A minibinder against a Caudoviricetes dUTP diphosphatase

The target, a dUTP diphosphatase from Caudoviricetes, had this sequence: MDLNLYIHKTNEDAVIPEIAYNGTSAAFDITCTETTEIKPGESKVVPNGLRISIDEKDPFYMTVHLRSSLGFKKDLIPHIGIIDAGYTGDFGVKINNIGKETIVIEKGSRYAQVLIHRKYSFKFVELNNSEFKDFEAKQERGSKGFGSSGKS

The starting binder was: MDLSKFTPEEQALIRQKAAELRAIAVAKGADPAKIEYEPEVDYGKLLLSVDAIFELADGKTVFRELQARLN

Folding the sequences together gives this model.
């Protein structure tokens, strides 16, 4: 199943993400268009000059993550947003600096990556105590996690 | 920088990108002996990248990344 991602450059410095035709990556990368300084305790939107959208009738959504070299090594946390199909707004990534250093993300660097997820329709089915015990008895994993038989 | 897990062709590209990043960092006044490099090959995207992290004299830490295509 092929999905179209509609992409618009809001300025000439924007970089359209590269995707290998026969690659297996689940994510695409976002490139910084303006050198951005984030001081300790500060939140900044790091611009990428893109609007990326999925048609509202397609059953998909996106999530945004920092590239691991920024997230794990420099105490930066993105605002993790769910980007629903039909969103056509700015794709800038808000980043929080919870560390002790001022971090500068230079223009031209890939700083974030985007995953595409299939949306499923769902509903909640509330179970009372006896219903849940019956449900639980049918599950191999139960409350024990990996491969253990459940109790009760 | 330990390049033993990369192929010789990947190592050559990593060294090229690291040299470019070193020049960028030095032009900004960074100590070339203190630049941290993190090379990565992503076969899912067919991309090689090198991240450089370096400190400026004013205490700011700069993140800069360069990349190359794989065949």

All structures and effects on binding described here were predicted by computer, not measured.

1. The first candidate carried binder edits K60F and F63Q, both in strand 3. K60 had formed a salt bridge with target E37, while F63 lay against target L70 and S109. Computed binding fell sharply, and the complex could not be modelled reliably. Losing either the charge pair or the ring's cover over the leucine could have been responsible.

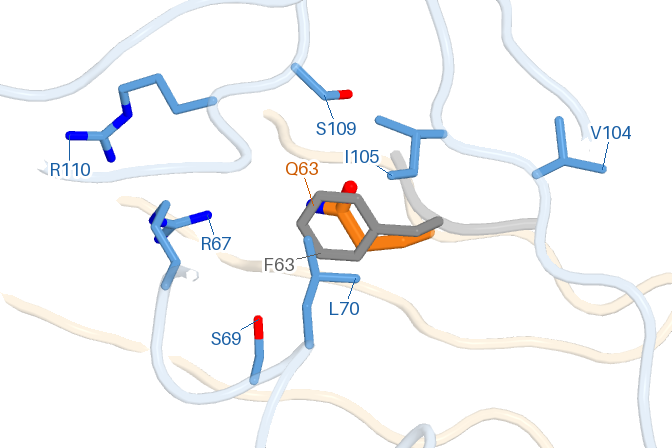
F63Q near target L70 and S109, with the old side chain gray, the new one orange and target residues blue. Dashes in these pictures mark polar contacts in a single prediction; the discussion ignores those that don't recur across predictions.

2. S49M replaced a strand 2 serine hydrogen-bonded to target R67 and R110, and R64N removed an arginine paired with target E106. The result was a large predicted loss, with no dependable binding geometry. Methionine may have suited the space between the arginines poorly, though its effect could not be separated from the asparagine's.

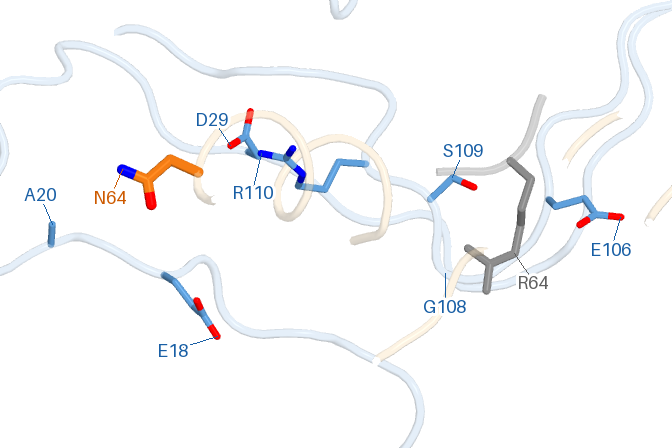
R64N near target E106, with the variant superimposed on the earlier design's pose.

3. F63Y added a hydroxyl to the ring beside target L70, and R69K changed the binder's salt-bridge partner for target E18. Predicted affinity was higher, and this candidate became the running best. Y63 kept the ring's packing and the backbone pairing with target V104 and E106, and added hydrogen bonds to target R67 and the R110 backbone. Since K69 merely preserved its bridge, the hydroxyl seemed the likelier, though unproven, source of the gain.

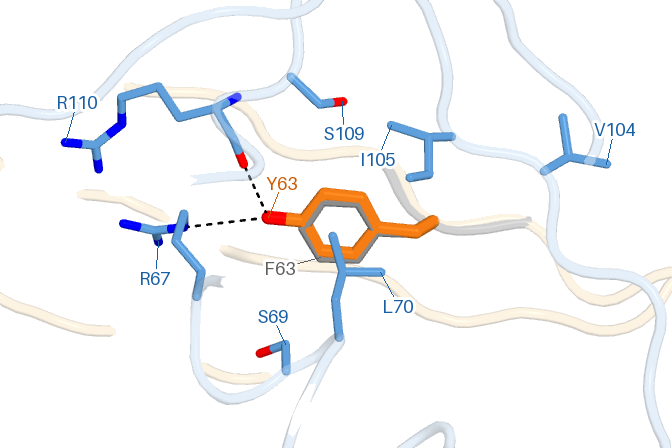
F63Y among target R67, S69, L70 and R110.

4. S49P and D51F altered strand 2, where S49 had hydrogen-bonded to target R110 and D51 had engaged target R67 and S69. The pair was computed to be unfavorable. P49 and F51 only rested against the arginines, probably a poor exchange for hydrogen bonds and a salt bridge. Proline may also have strained the strand.

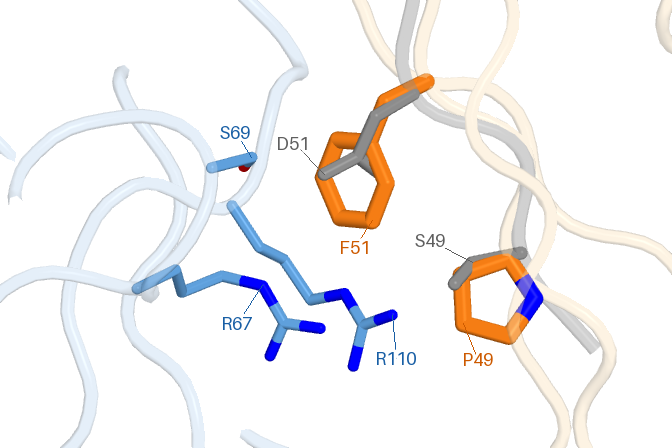
D51F and S49P beside target R67, S69 and R110.

5. G44I enlarged a loop glycine that had only grazed target A20 and Y21, while Q67K changed a glutamine lying against target R110. Computed binding went down. I44 reached target S25 and K67 bridged to target E18, but the lysine also brought a positive charge close to R110, which may have outweighed those additions.

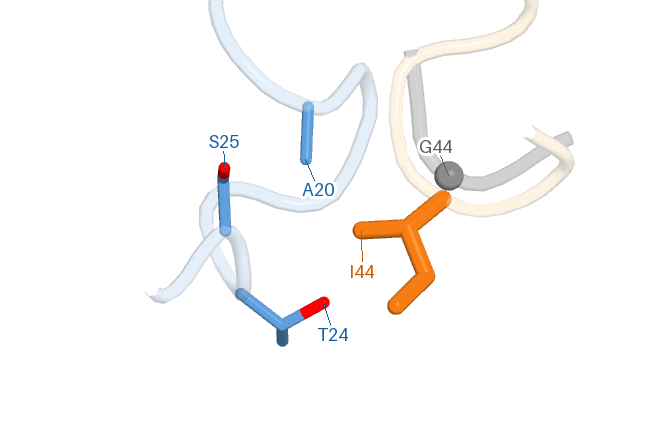
G44I near target A20, T24 and S25.

6. G44Y put a ring at the same loop position, and V62W replaced a valine packed against target V104 and E106. Predicted affinity was much lower, and no convincing complex emerged. Either bulky ring might have crowded the interface.

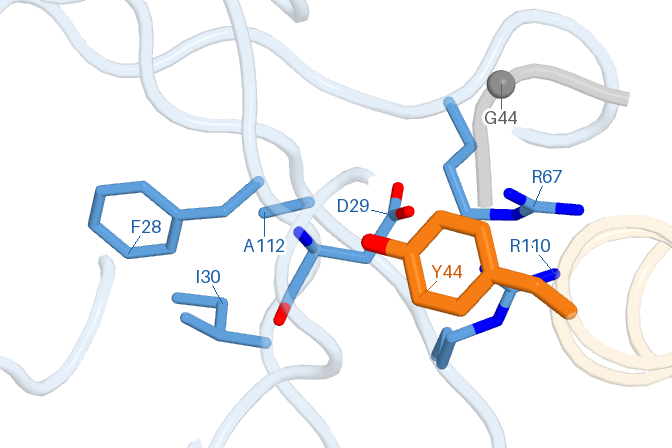
G44Y near target F28, D29 and R67, with the variant overlaid on the earlier design's pose.

7. E38D shortened a strand 1 glutamate that had reached target S69 and K73, and Y63F removed the hydroxyl contacting target R67 and R110. This brought a large predicted loss and an uncertain placement. The starting binder had docked with F63, so the missing hydroxyl was probably not the whole explanation.

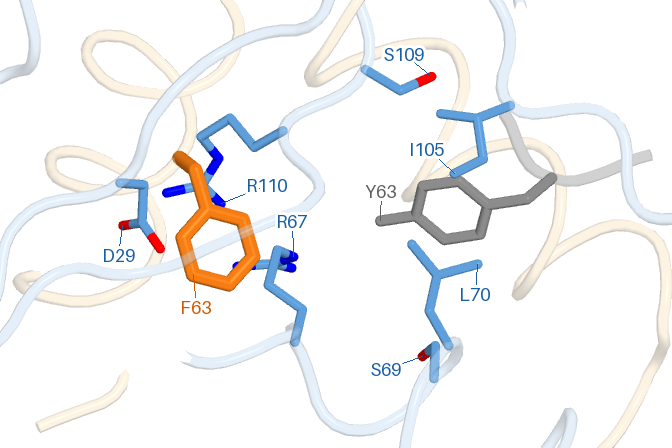
Y63F near target R67, L70 and R110, with the variant superimposed on the earlier design's pose.

8. K45A removed a loop lysine paired with target D29. E65Y replaced a strand 3 glutamate that lay against target S109 and formed a salt bridge with target R110. Together they were predicted to be very harmful, leaving the binder without a well-defined position. Giving up charge pairs at both sites was a plausible cause.

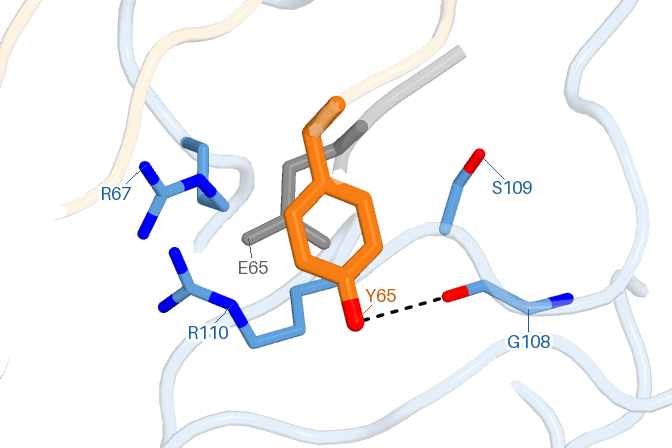
E65Y beside target R67, S109 and R110.

9. T61I changed a threonine hydrogen-bonded to target E101, and Y63R replaced the ring against target L70. Computed binding dropped steeply, with no reliable docking. An arginine at 63 would have sat close to target R67 and R110, making repulsion a reasonable suspect.

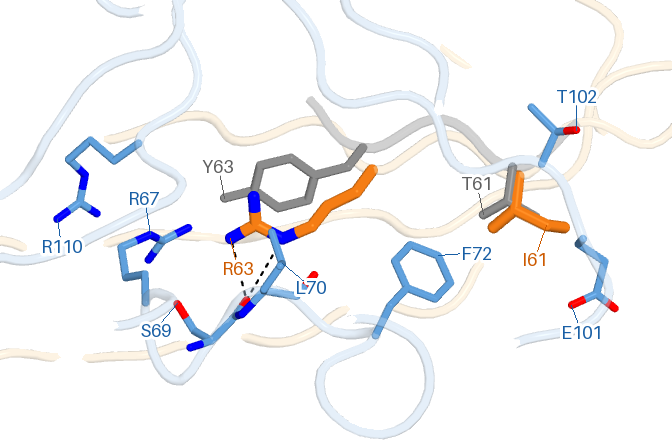
Y63R and T61I near target R67, L70, E101 and R110.

10. G44V added a branched side chain near target A20 and Y21, while E65A cut back the glutamate paired with target R110. The combination was computed to be strongly unfavorable, and its geometry was unresolved. Alanine could not offset the arginine's charge, although the valine may also have contributed.

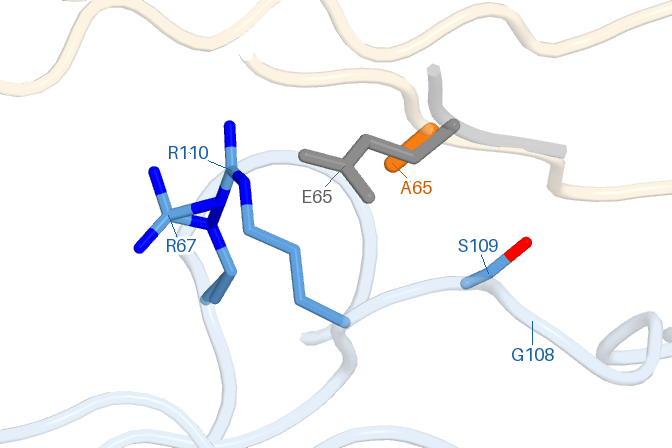
E65A beside target R67, S109 and R110.

11. L47F enlarged a strand 2 leucine touching target E18, and Y63K exchanged the tyrosine beside target L70 and R67 for lysine. Predicted affinity was far lower, with no trustworthy model of the complex. As in candidate 9, a positive charge at 63 probably clashed with the target's arginines.

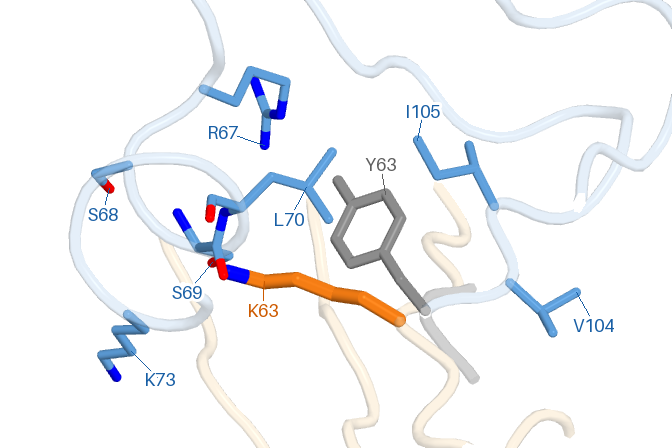
Y63K near target R67, S69 and L70, with the variant overlaid on the earlier design's pose.

12. K28R changed the helix 1 lysine paired with target E106, and E65V removed the carboxylate facing target R110. A large predicted loss followed, and the binder's placement was unclear. Because K28R conserved charge, suspicion fell more on the valine, without settling the matter.

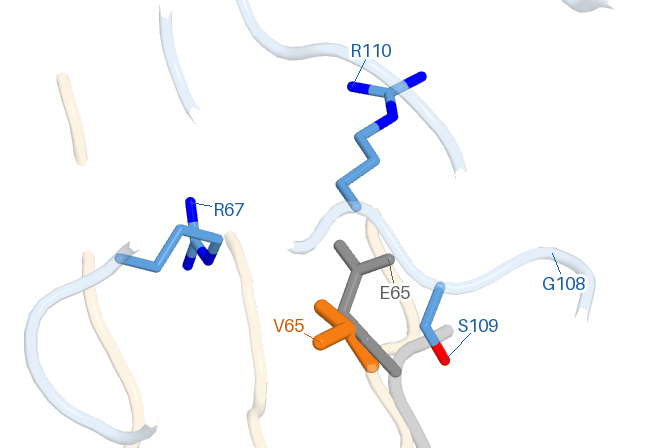
E65V near target R67, S109 and R110.

13. E40K reversed a strand 1 charge paired with target R67, while K60N shortened the lysine bridging to target E37. Computed binding went down. K40 hydrogen-bonded to target S68 but sat near the like-charged R67, and N60 kept a hydrogen bond to E37 in place of the bridge. Poorer charge matching likely explained the decline.

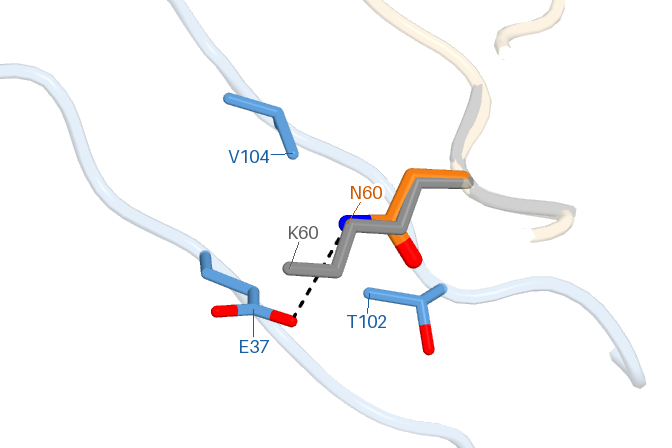
K60N beside target E37, T102 and V104.

14. V62N and Y63L changed neighbors in strand 3 that had covered target V104 and L70, respectively. They were predicted to be very harmful, and no credible binding mode was found. Asparagine was probably too polar against the target's valine, and leucine lacked both the ring and its hydroxyl.

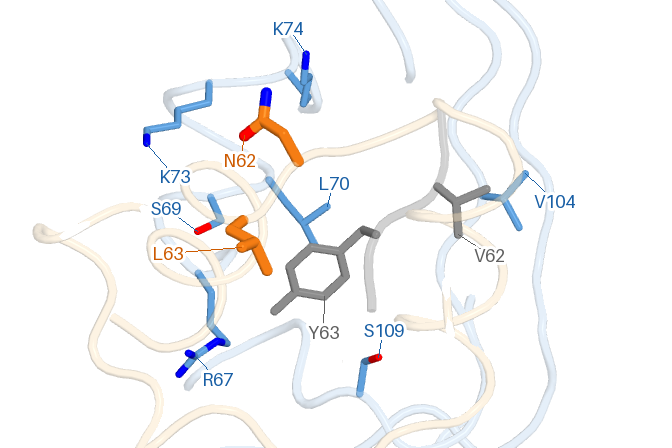
Y63L and V62N near target L70 and V104, with the variant superimposed on the earlier design's pose.

15. R64Y and E65Y replaced the binder's salt-bridge partners for target E106 and R110. Predicted affinity fell a long way, and the complex was poorly defined. Adjacent tyrosines may have been too bulky here, and neither supplied a charge.

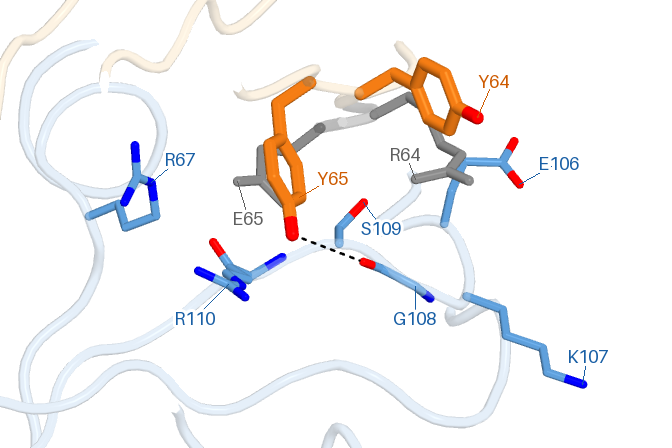
E65Y and R64Y near target E106, S109 and R110.

16. D51E lengthened the acid contacting target R67 and S69, while R64H replaced the arginine engaging target E106, G108 and S109. Computed binding went up, making this the running best. E51 retained the salt bridge and hydrogen bond, whereas H64 only packed against E106. The contacts did not explain the gain, but they suggested that the bridge from position 64 was dispensable.

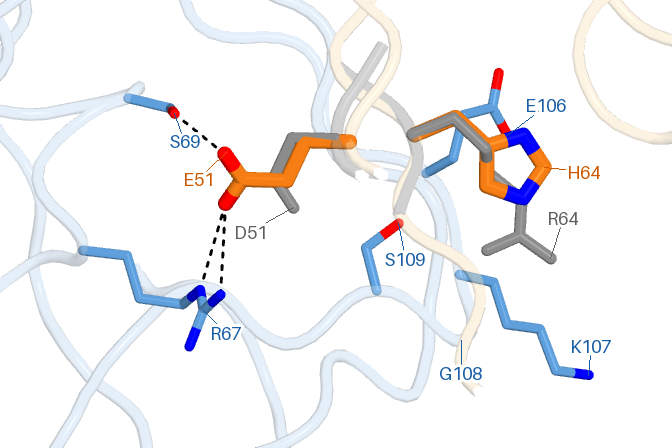
R64H and D51E with target R67, S69 and E106.

17. G44D changed the glycine whose backbone by then hydrogen-bonded to target Y21, and T61I replaced the threonine touching target E101 and I103. This was a predicted gain, and the candidate became the running best. D44 kept the backbone bond and packed against target A20. I61 lost the hydrogen bond to E101 but lay against target K74, E101 and I103, with strand pairing intact. Added packing at either site may have helped, and the loss in candidate 9 now pointed more toward Y63R.

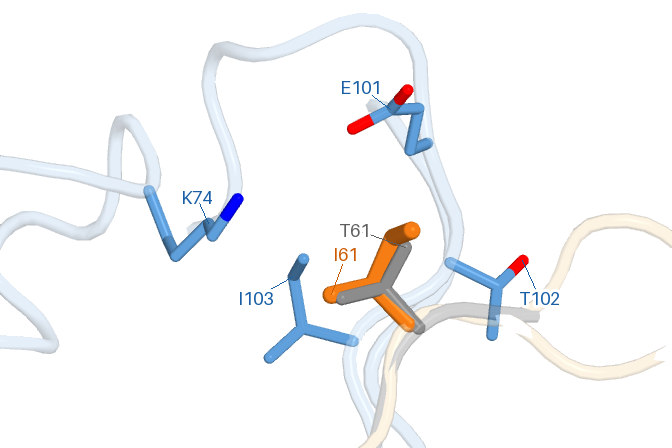
T61I among target K74, E101, T102 and I103.

18. L47Q changed the leucine against target E18, and E65V removed a glutamate now bridging to both target R67 and R110. Predicted affinity was lower. Q47 gained a hydrogen bond to R110, while V65 held on to target S109 but lost the salt bridges, the likely cost. The binder still docked, so E65V did not invariably unseat it.

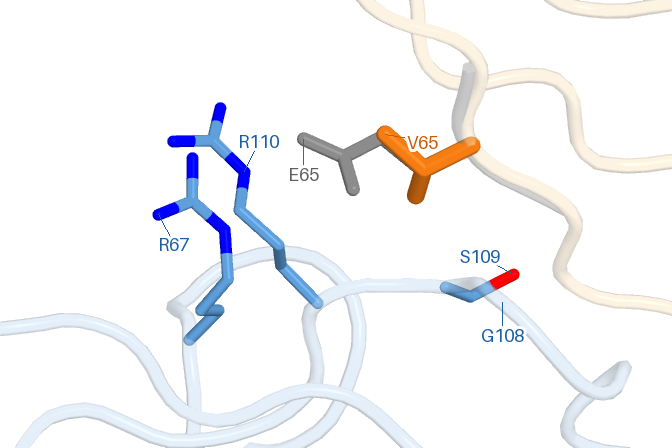
E65V beside target R67, G108, S109 and R110.

Candidate 17 was the overall best. It carried G44D, D51E, T61I, F63Y, R64H and R69K, and its predicted binding was far better than that of the starting binder, with a confidently modelled interface.

Its sequence was: MDLSKFTPEEQALIRQKAAELRAIAVAKGADPAKIEYEPEVDYDKLLLSVEAIFELADGKIVYHELQAKLN

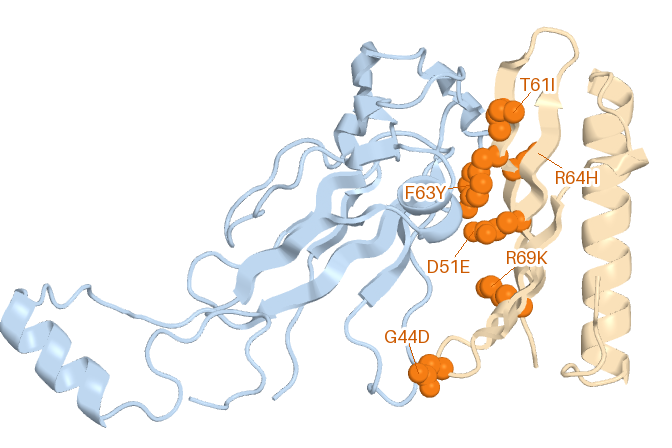
The final complex, with the target pale blue, the binder pale orange and side chains that differ from the start shown as orange spheres.

For this target, the predictions favored a binder whose strand 3 paired its backbone with target T102, V104 and E106. Along that strand they favored lysine at 60 opposite target E37, compact hydrophobic side chains at 61 and 62 against target I103 and V104, and tyrosine at 63 covering target L70 with its hydroxyl toward the R110 backbone. Target R67 and R110 were best met by acids at binder positions 40, 51 and 65 and a small polar serine at 49. At the edges, binder lysines at 28 and 69 paired with target E106 and E18, and aspartate at 44 and histidine at 64 were accommodated.

The predictions argued against adding positive charge near the target's arginines, at binder positions 40, 63 or 67, against losing the ring at 63 or the acid at 65, and against hydrophobic residues at 44 or 49. Because edits always came in pairs, these preferences remained inferences, best supported at 63 and 65, where several different replacements accompanied predicted losses.